Interviewer: The target is small ribosomal subunit protein uS7 domain-containing protein.

Target sequence: MEFVEEAFKIIEKKTKENPIKVFVKAIENAAPREEVVSIEYGGARYPKAVECAPQRRIDLALRYFVQGAYHSCFNKKKSFAESLAEEIINAYNLNKNSFAITKKLELERQADSAR

Starting minibinder: SKVSKSEIKRLIKYMLDIVKDFSKEQGEDEDEYDKLKDMVKKNEDDEEALYKLFAKIINLVIRLIMKNN

Computed backbone of the complex, before any changes:
């Protein structure tokens, strides 16, 4: 399945930018700096805010891009590649229509509360 | 407007580390990771080849994510 190459062509067409640059910026914008983990203490589980390692931040951004694209194209005429391109472009523009931008903000709010 | 060769090598390393981690978590064979790692090493001075490998590695990462949803 060659959907990333197709998505990059769509990104290039719509933004008139190098699609790799758009993708990298979209990751930077969507990558959360903190997340909440569950820790076990005395037989109970508690939320704790932790800083995301650089590789984990990229991993989370990519997962959010895929989740957002999948939901956007499910049972629709839109292809996954089109949905992925739109998700990346929206994240690149810091647009809250990006699932990834919204999830990043929610995750960071949860981390703030668990501090 | 161009991503430098050193920048794309760094991005490839991050993506390959993610491929390795996902393969371990899913109990998957690391053959594809090893092949991609070797291809990157073999082509480390070929900017156009690195761009193509980057897209290939991202496809693999996304495929692994989709398997896990």
């Amino acid at each position: 399945m060659e959907f990333v190459e197709e998505a990059f062509k769509i990104i290039e067409k719509k933004t008139k930018e190098n699609p790799i640059k758009v993708f990298v910026k979209a990751i930077e914008n969507a990558a959360p700096r903190e997340e909440v983990v569950s820790i076990e203490y005395g037989g109970a589980r508690y939320p704790k805010a932790v800083e995301c390692a650089p590789q984990r931040r990229i991993d989370l951004a990519l997962r959010y891009f895929v989740q957002g694209a999948y939901h956007s194209c499910f049972n629709k005429k839109k292809s996954f590649a089109e949905s992925l391109a739109e998700e990346i472009i929206n994240a690149y523009n810091l647009n809250k229509n990006s699932f990834a931008i919204t999830k990043k903000l929610e995750l960071e709010r949860q981390a703030d509360s668990a501090r | 407007s161009k991503v430098s060769k050193s920048e794309i090598k760094r991005l490839i390393k991050y993506m390959l580390d993610i491929v390795k981690d996902f393969s371990k978590e899913q109990g998957e064979d690391e053959d594809e990771y090893d092949k991609l790692k070797d291809m990157v090493k073999k082509n480390e001075d070929d900017e156009e080849a690195l761009y193509k490998l980057f897209a290939k590695i991202i496809n693999l990462v996304i495929r692994l994510i989709m398997k896990n949803n």

Designer: All the structures and binding outcomes here are computed, and none is measured.

Interviewer: The first variant puts leucine in place of the binder's Ile58, which rests against the target's Phe23 from helix 3. What happens?

Designer: It is expected to be a much stronger binder, and becomes the parent for further edits. Leu58 keeps Phe23 and also reaches the target's Val4 and Leu62. Leucine branches farther from the backbone, which probably fits this hydrophobic patch better.

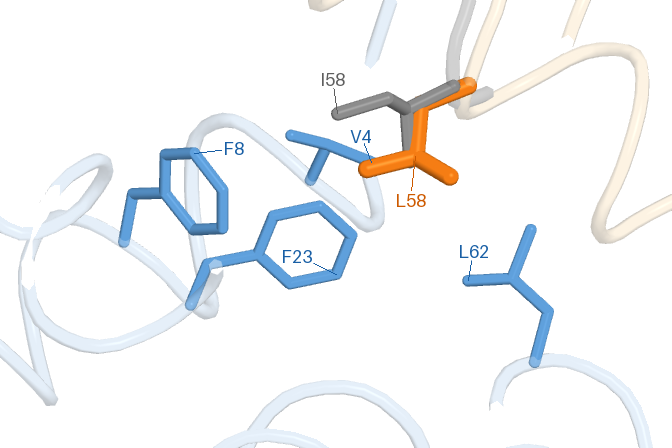
Leucine (orange) in place of binder Ile58 (gray), with the target's Val4, Phe8, Phe23 and Leu62 in blue. The close-ups each come from a single predicted structure, whose polar contacts are dashed; a bond that most other predictions lack is treated as absent in the text.

Interviewer: One turn along, Ile62 touches the target's Phe3, Val66 and Phe80. What about tyrosine in its place?

Designer: A much weaker binder is expected, so Ile62 stays. No reliable bound arrangement emerges, and I can only infer that the large ring and polar hydroxyl suit this greasy site poorly.

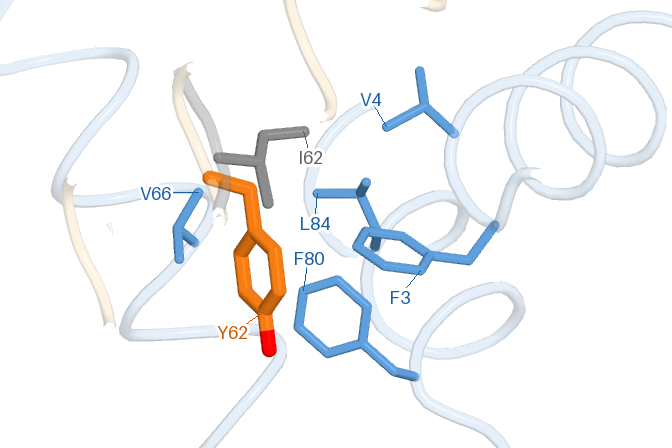
Tyrosine in place of binder Ile62, with target Phe3, Val4, Val66, Phe80 and Leu84.

Interviewer: And proline in place of Asn69, the binder's terminal residue, which grazes the target's Gln67?

Designer: Predicted binding is about the same, and the parent stands. Proline makes no lasting target contact, so this position probably contributes little.

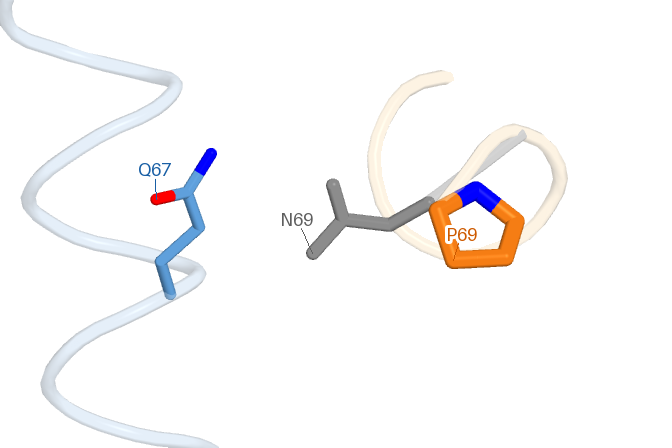
Proline in place of binder Asn69, with target Gln67.

Interviewer: Asn59, in binder helix 3, hydrogen-bonds to the target's Glu5 and the backbone of Phe3 and Val4, and leans on Val4. What does leucine do in its place?

Designer: That variant is expected to be a far weaker binder and is dropped. Leucine touches the target's Glu2, Phe3 and Val4, but its side chain cannot form hydrogen bonds, which likely explains the loss.

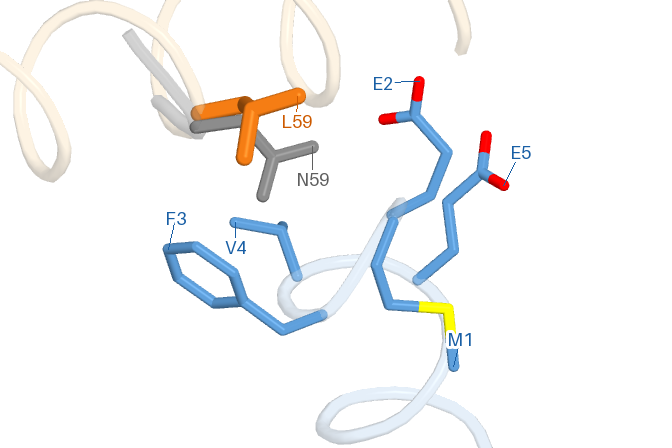
Leucine in place of binder Asn59, with target Met1 through Glu5.

Interviewer: Phe54, on the same helix, meets the target's Phe8, Ile20 and Phe23. How does threonine fare in its place?

Designer: We expect a much weaker binder, so Phe54 remains. Threonine reaches only Ile20, and seems too small and polar to cover this patch.

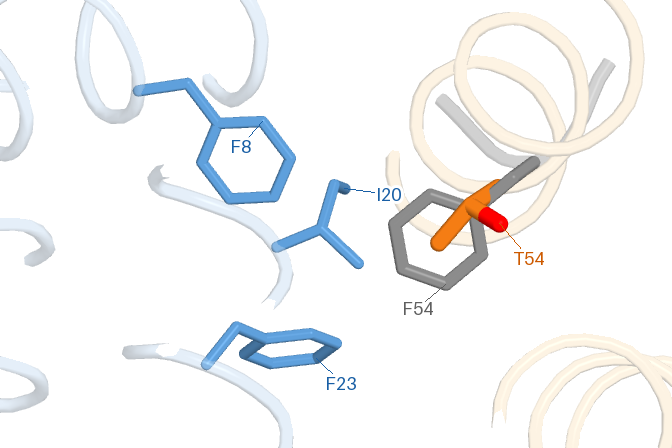
Threonine in place of binder Phe54, with target Phe8, Ile20 and Phe23.

Interviewer: And isoleucine in place of Phe54, facing those same target residues?

Designer: It is expected to bind about as well as the parent, and isn't adopted. Isoleucine holds the target's Ile20 and Phe23, suggesting that hydrophobic bulk matters more here than an aromatic ring.

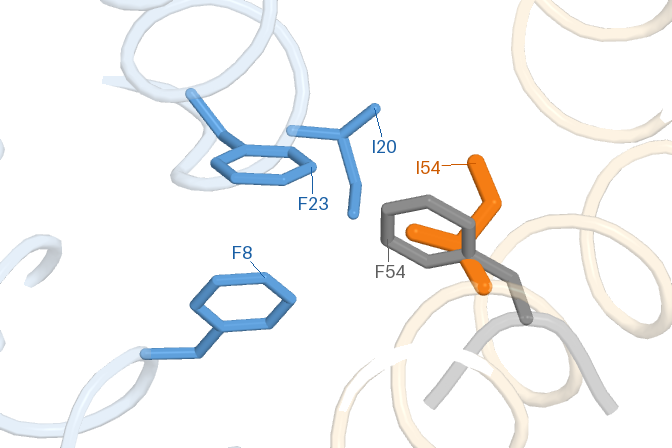
Isoleucine in place of binder Phe54, with target Phe8, Ile20 and Phe23.

Interviewer: What about lysine in place of Asn59, with its hydrogen bonds to the target's Phe3, Val4 and Glu5?

Designer: The prediction is a far weaker binder, so the parent stands. Lysine touches Phe3 and Val4 but bonds to the backbone of the target's Met1 instead. It is probably too long to reproduce asparagine's bonds.

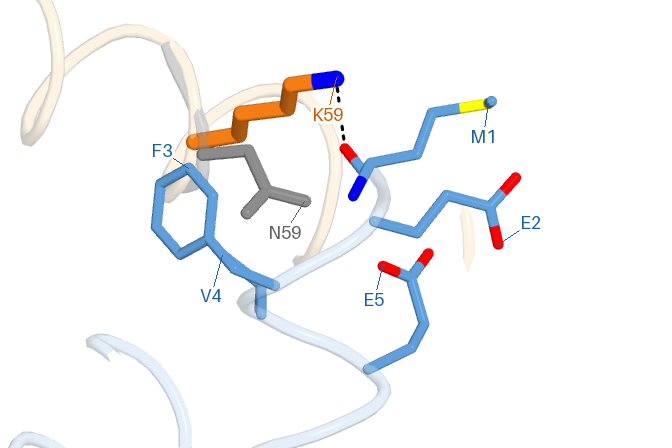
Lysine in place of binder Asn59, with target Met1 through Glu5.

Interviewer: Next is aspartate in place of Glu47, a binder helix 3 residue with no stable target contact.

Designer: This is expected to be a stronger binder, and the new parent carries both Asp47 and Leu58. Aspartate makes no stable contact either. The binder's Ile18 gains a contact with the target's Gln55, but the contacts don't clearly explain the improvement.

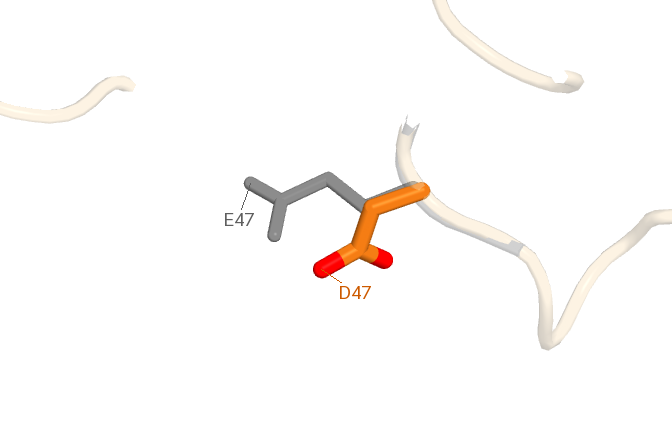
Aspartate in place of binder Glu47, with no target residue near enough to draw.

Interviewer: In this parent, Asn59 keeps its hydrogen bonds and lies against the target's Glu2 and Val4. What if methionine takes its place?

Designer: A much weaker binder is expected, and the edit is discarded. Methionine touches the target's Glu2, Phe3 and Val4 without those bonds. Packing apparently cannot substitute for the amide.

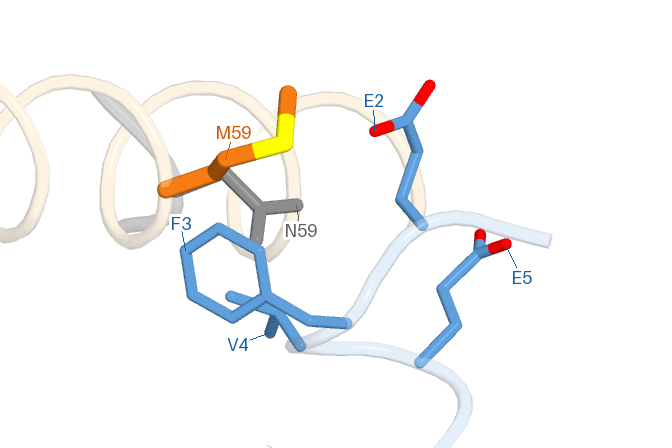
Methionine in place of binder Asn59, with target Glu2, Phe3, Val4 and Glu5.

Interviewer: How about isoleucine in place of Ala55, in helix 3, which only brushes the target's Val4 and Glu5?

Designer: Expected binding is essentially unchanged, so alanine stays. Isoleucine settles against the target's Val4 and Phe8, while the binder's Asn59 loses its bond to Glu5. The gain and loss may cancel.

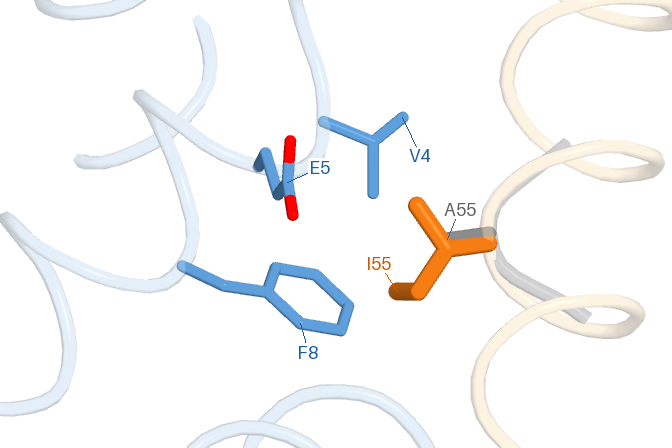
Isoleucine in place of binder Ala55, with target Val4, Glu5 and Phe8.

Interviewer: In binder helix 1, Tyr14 lies against the target's Pro54, Gln55 and Ile58. What does arginine do in its place?

Designer: It is expected to make a weaker binder and isn't kept. Arginine retains Gln55 and Ile58 but loses Pro54, and the binder's Ile18 slips off Gln55. A flat ring probably covers this surface better than a flexible, charged chain.

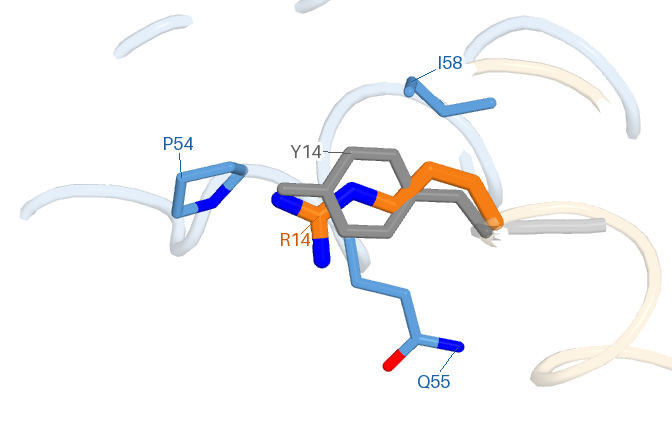
Arginine in place of binder Tyr14, with target Pro54, Gln55 and Ile58.

Interviewer: And serine in place of the neighbouring Met15, which touches the target's Leu62?

Designer: That variant is expected to be a far weaker binder, so Met15 stays. Serine has no persistent target contact, and the binder's Phe54 loses the target's Phe8. The short polar side chain likely leaves a gap in the hydrophobic packing.

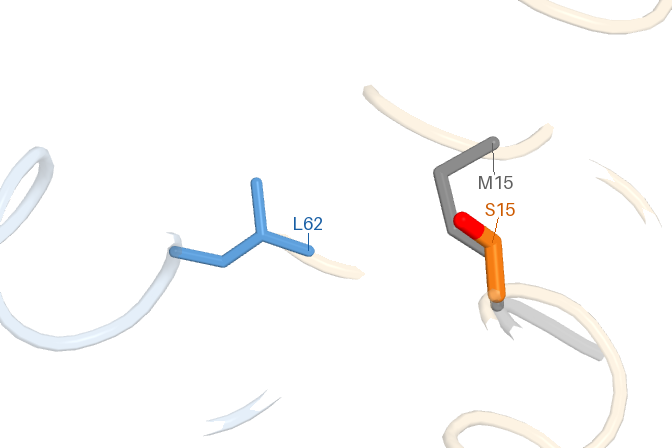
Serine in place of binder Met15, with target Leu62.

Interviewer: Phe22, further along helix 1, just skims the target's Arg63. What about lysine in its place?

Designer: Neither a stronger nor a weaker binder is expected, and the parent is retained. Lysine forms a salt bridge with the target's Asp59 but sits near the positive Arg63, so repulsion may offset the attraction.

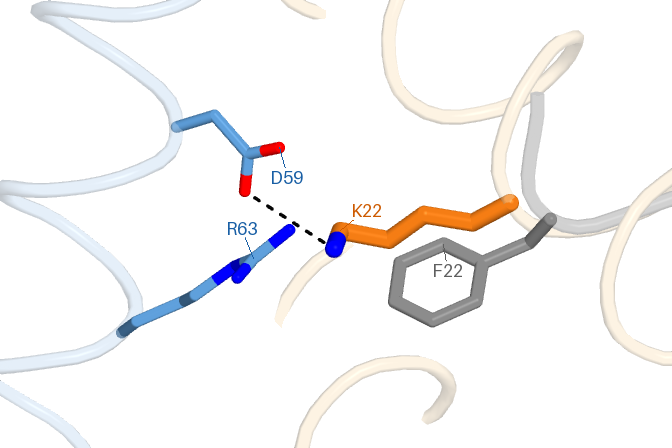
Lysine in place of binder Phe22, with target Asp59 and Arg63.

Interviewer: Beside it, Asp21 hydrogen-bonds to the target's Gln55. What happens with histidine in its place?

Designer: We expect a much weaker binder and keep Asp21. Histidine finds no steady partner, and the binder's Ile18 also loses Gln55. The compact carboxylate seems better placed to accept a bond from that glutamine.

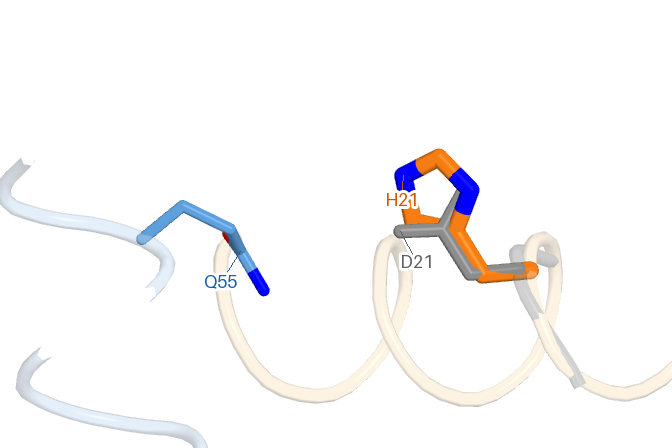
Histidine in place of binder Asp21, with target Gln55.

Interviewer: Back in helix 3, what about phenylalanine in place of Ile62, against the target's Phe3, Val66 and Phe80?

Designer: It is expected to be a weaker binder, so isoleucine remains. The ring keeps Phe3 and Val66 and adds the target's Val4, Phe23, Leu62 and Leu84, but loses Phe80. Its wider reach may reflect crowding more than a good fit.

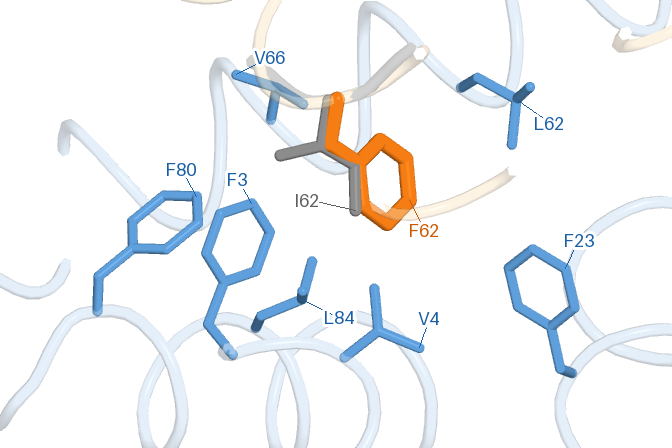
Phenylalanine in place of binder Ile62, with target Phe3, Val4, Phe23, Leu62, Val66, Phe80 and Leu84.

Interviewer: And aspartate in place of Phe54, which in this parent touches the target's Phe8 and Phe23?

Designer: A far weaker binder is predicted, and the edit is dropped. Aspartate touches only the target's Ile20, and the binder's Asn59 loses its bond to Phe3. Giving up both rings and putting a charge on a nonpolar surface are probably both costly.

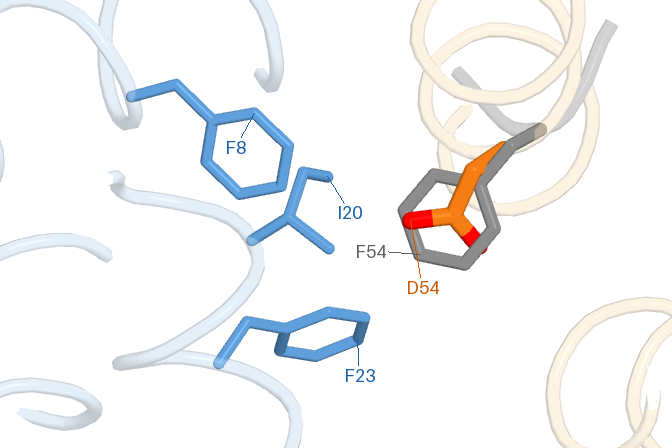
Aspartate in place of binder Phe54, with target Phe8, Ile20 and Phe23.

Interviewer: Late in helix 3, Ile65 rests on the target's Leu62, Arg63 and Val66. How does glutamine do in its place?

Designer: The variant is expected to be a weaker binder and is set aside. Glutamine keeps Leu62 and Arg63 and hydrogen-bonds to the target's Asp59, but loses Val66. The new bond apparently doesn't repay the lost hydrophobic contact.

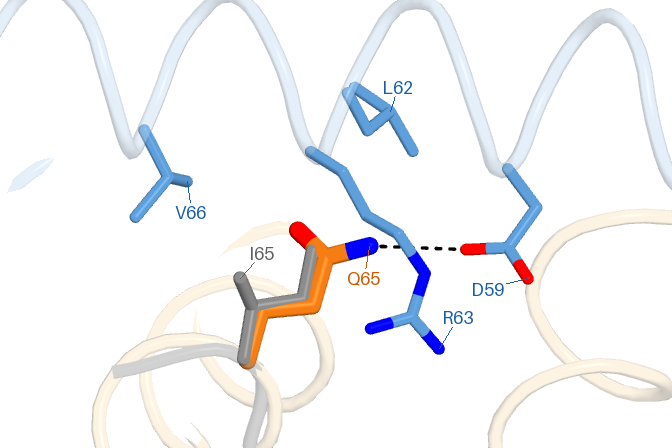
Glutamine in place of binder Ile65, with target Asp59, Leu62, Arg63 and Val66.

Interviewer: What about aspartate in place of Ile65, on that same patch?

Designer: A much weaker binder is expected, so Ile65 stays. Aspartate hardly reaches the target's Leu62, Arg63 and Val66. Even with arginine nearby, it seems too short and polar for the site.

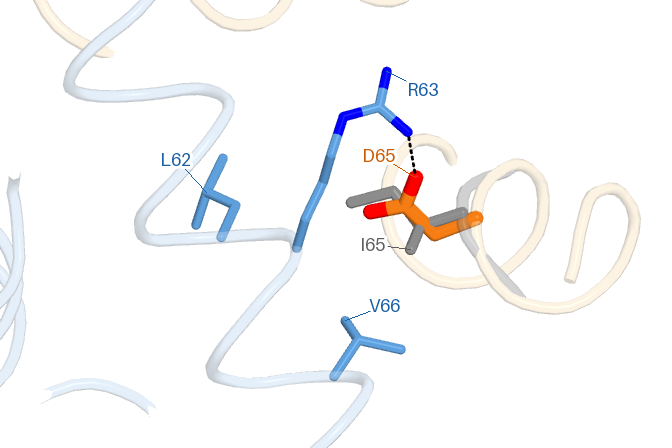
Aspartate in place of binder Ile65, with target Leu62, Arg63 and Val66.

Interviewer: Which design comes out best overall?

Designer: The one with leucine in place of Ile58 and aspartate in place of Glu47. It is expected to be a much stronger binder than the starting design, and its interface is predicted with confidence.

Final sequence: SKVSKSEIKRLIKYMLDIVKDFSKEQGEDEDEYDKLKDMVKKNEDDDEALYKLFAKILNLVIRLIMKNN

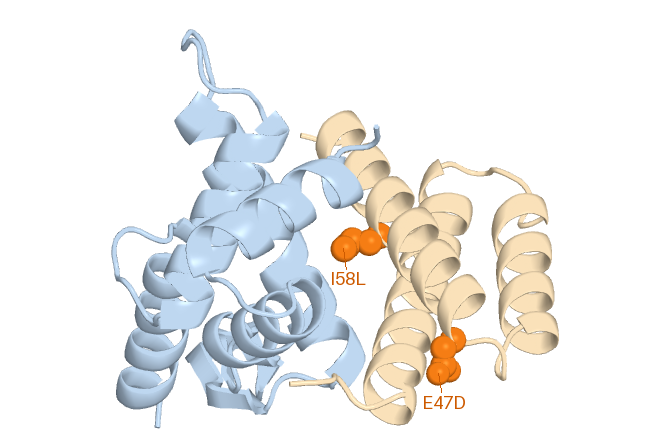
The final complex, with the target pale blue, the binder pale orange, and the binder's Asp47 and Leu58 side chains as orange spheres.

Interviewer: So what does this target want from a binder?

Designer: The predictions favor well-fitted hydrophobic side chains along binder helix 3, facing the target's Phe3, Val4, Phe8, Phe23, Leu62 and Val66. That means phenylalanine or isoleucine at 54, leucine at 58, and isoleucine at 62 and 65. Among them, Asn59 supplies hydrogen bonds to the target's N-terminal backbone.

On binder helix 1, they favor Tyr14 against the target's Pro54 and Ile58, Met15 against Leu62, and Asp21 bonding to Gln55. Aspartate is also preferred at binder position 47, for unclear reasons.

They argue against aromatic rings at binder position 62, polar or charged replacements at 15, 54 and 65, arginine at 14, histidine at 21, and leucine, methionine or lysine at 59. Extra contacts alone are no guarantee of a predicted gain, especially when they cost an existing hydrogen bond or bring like charges together.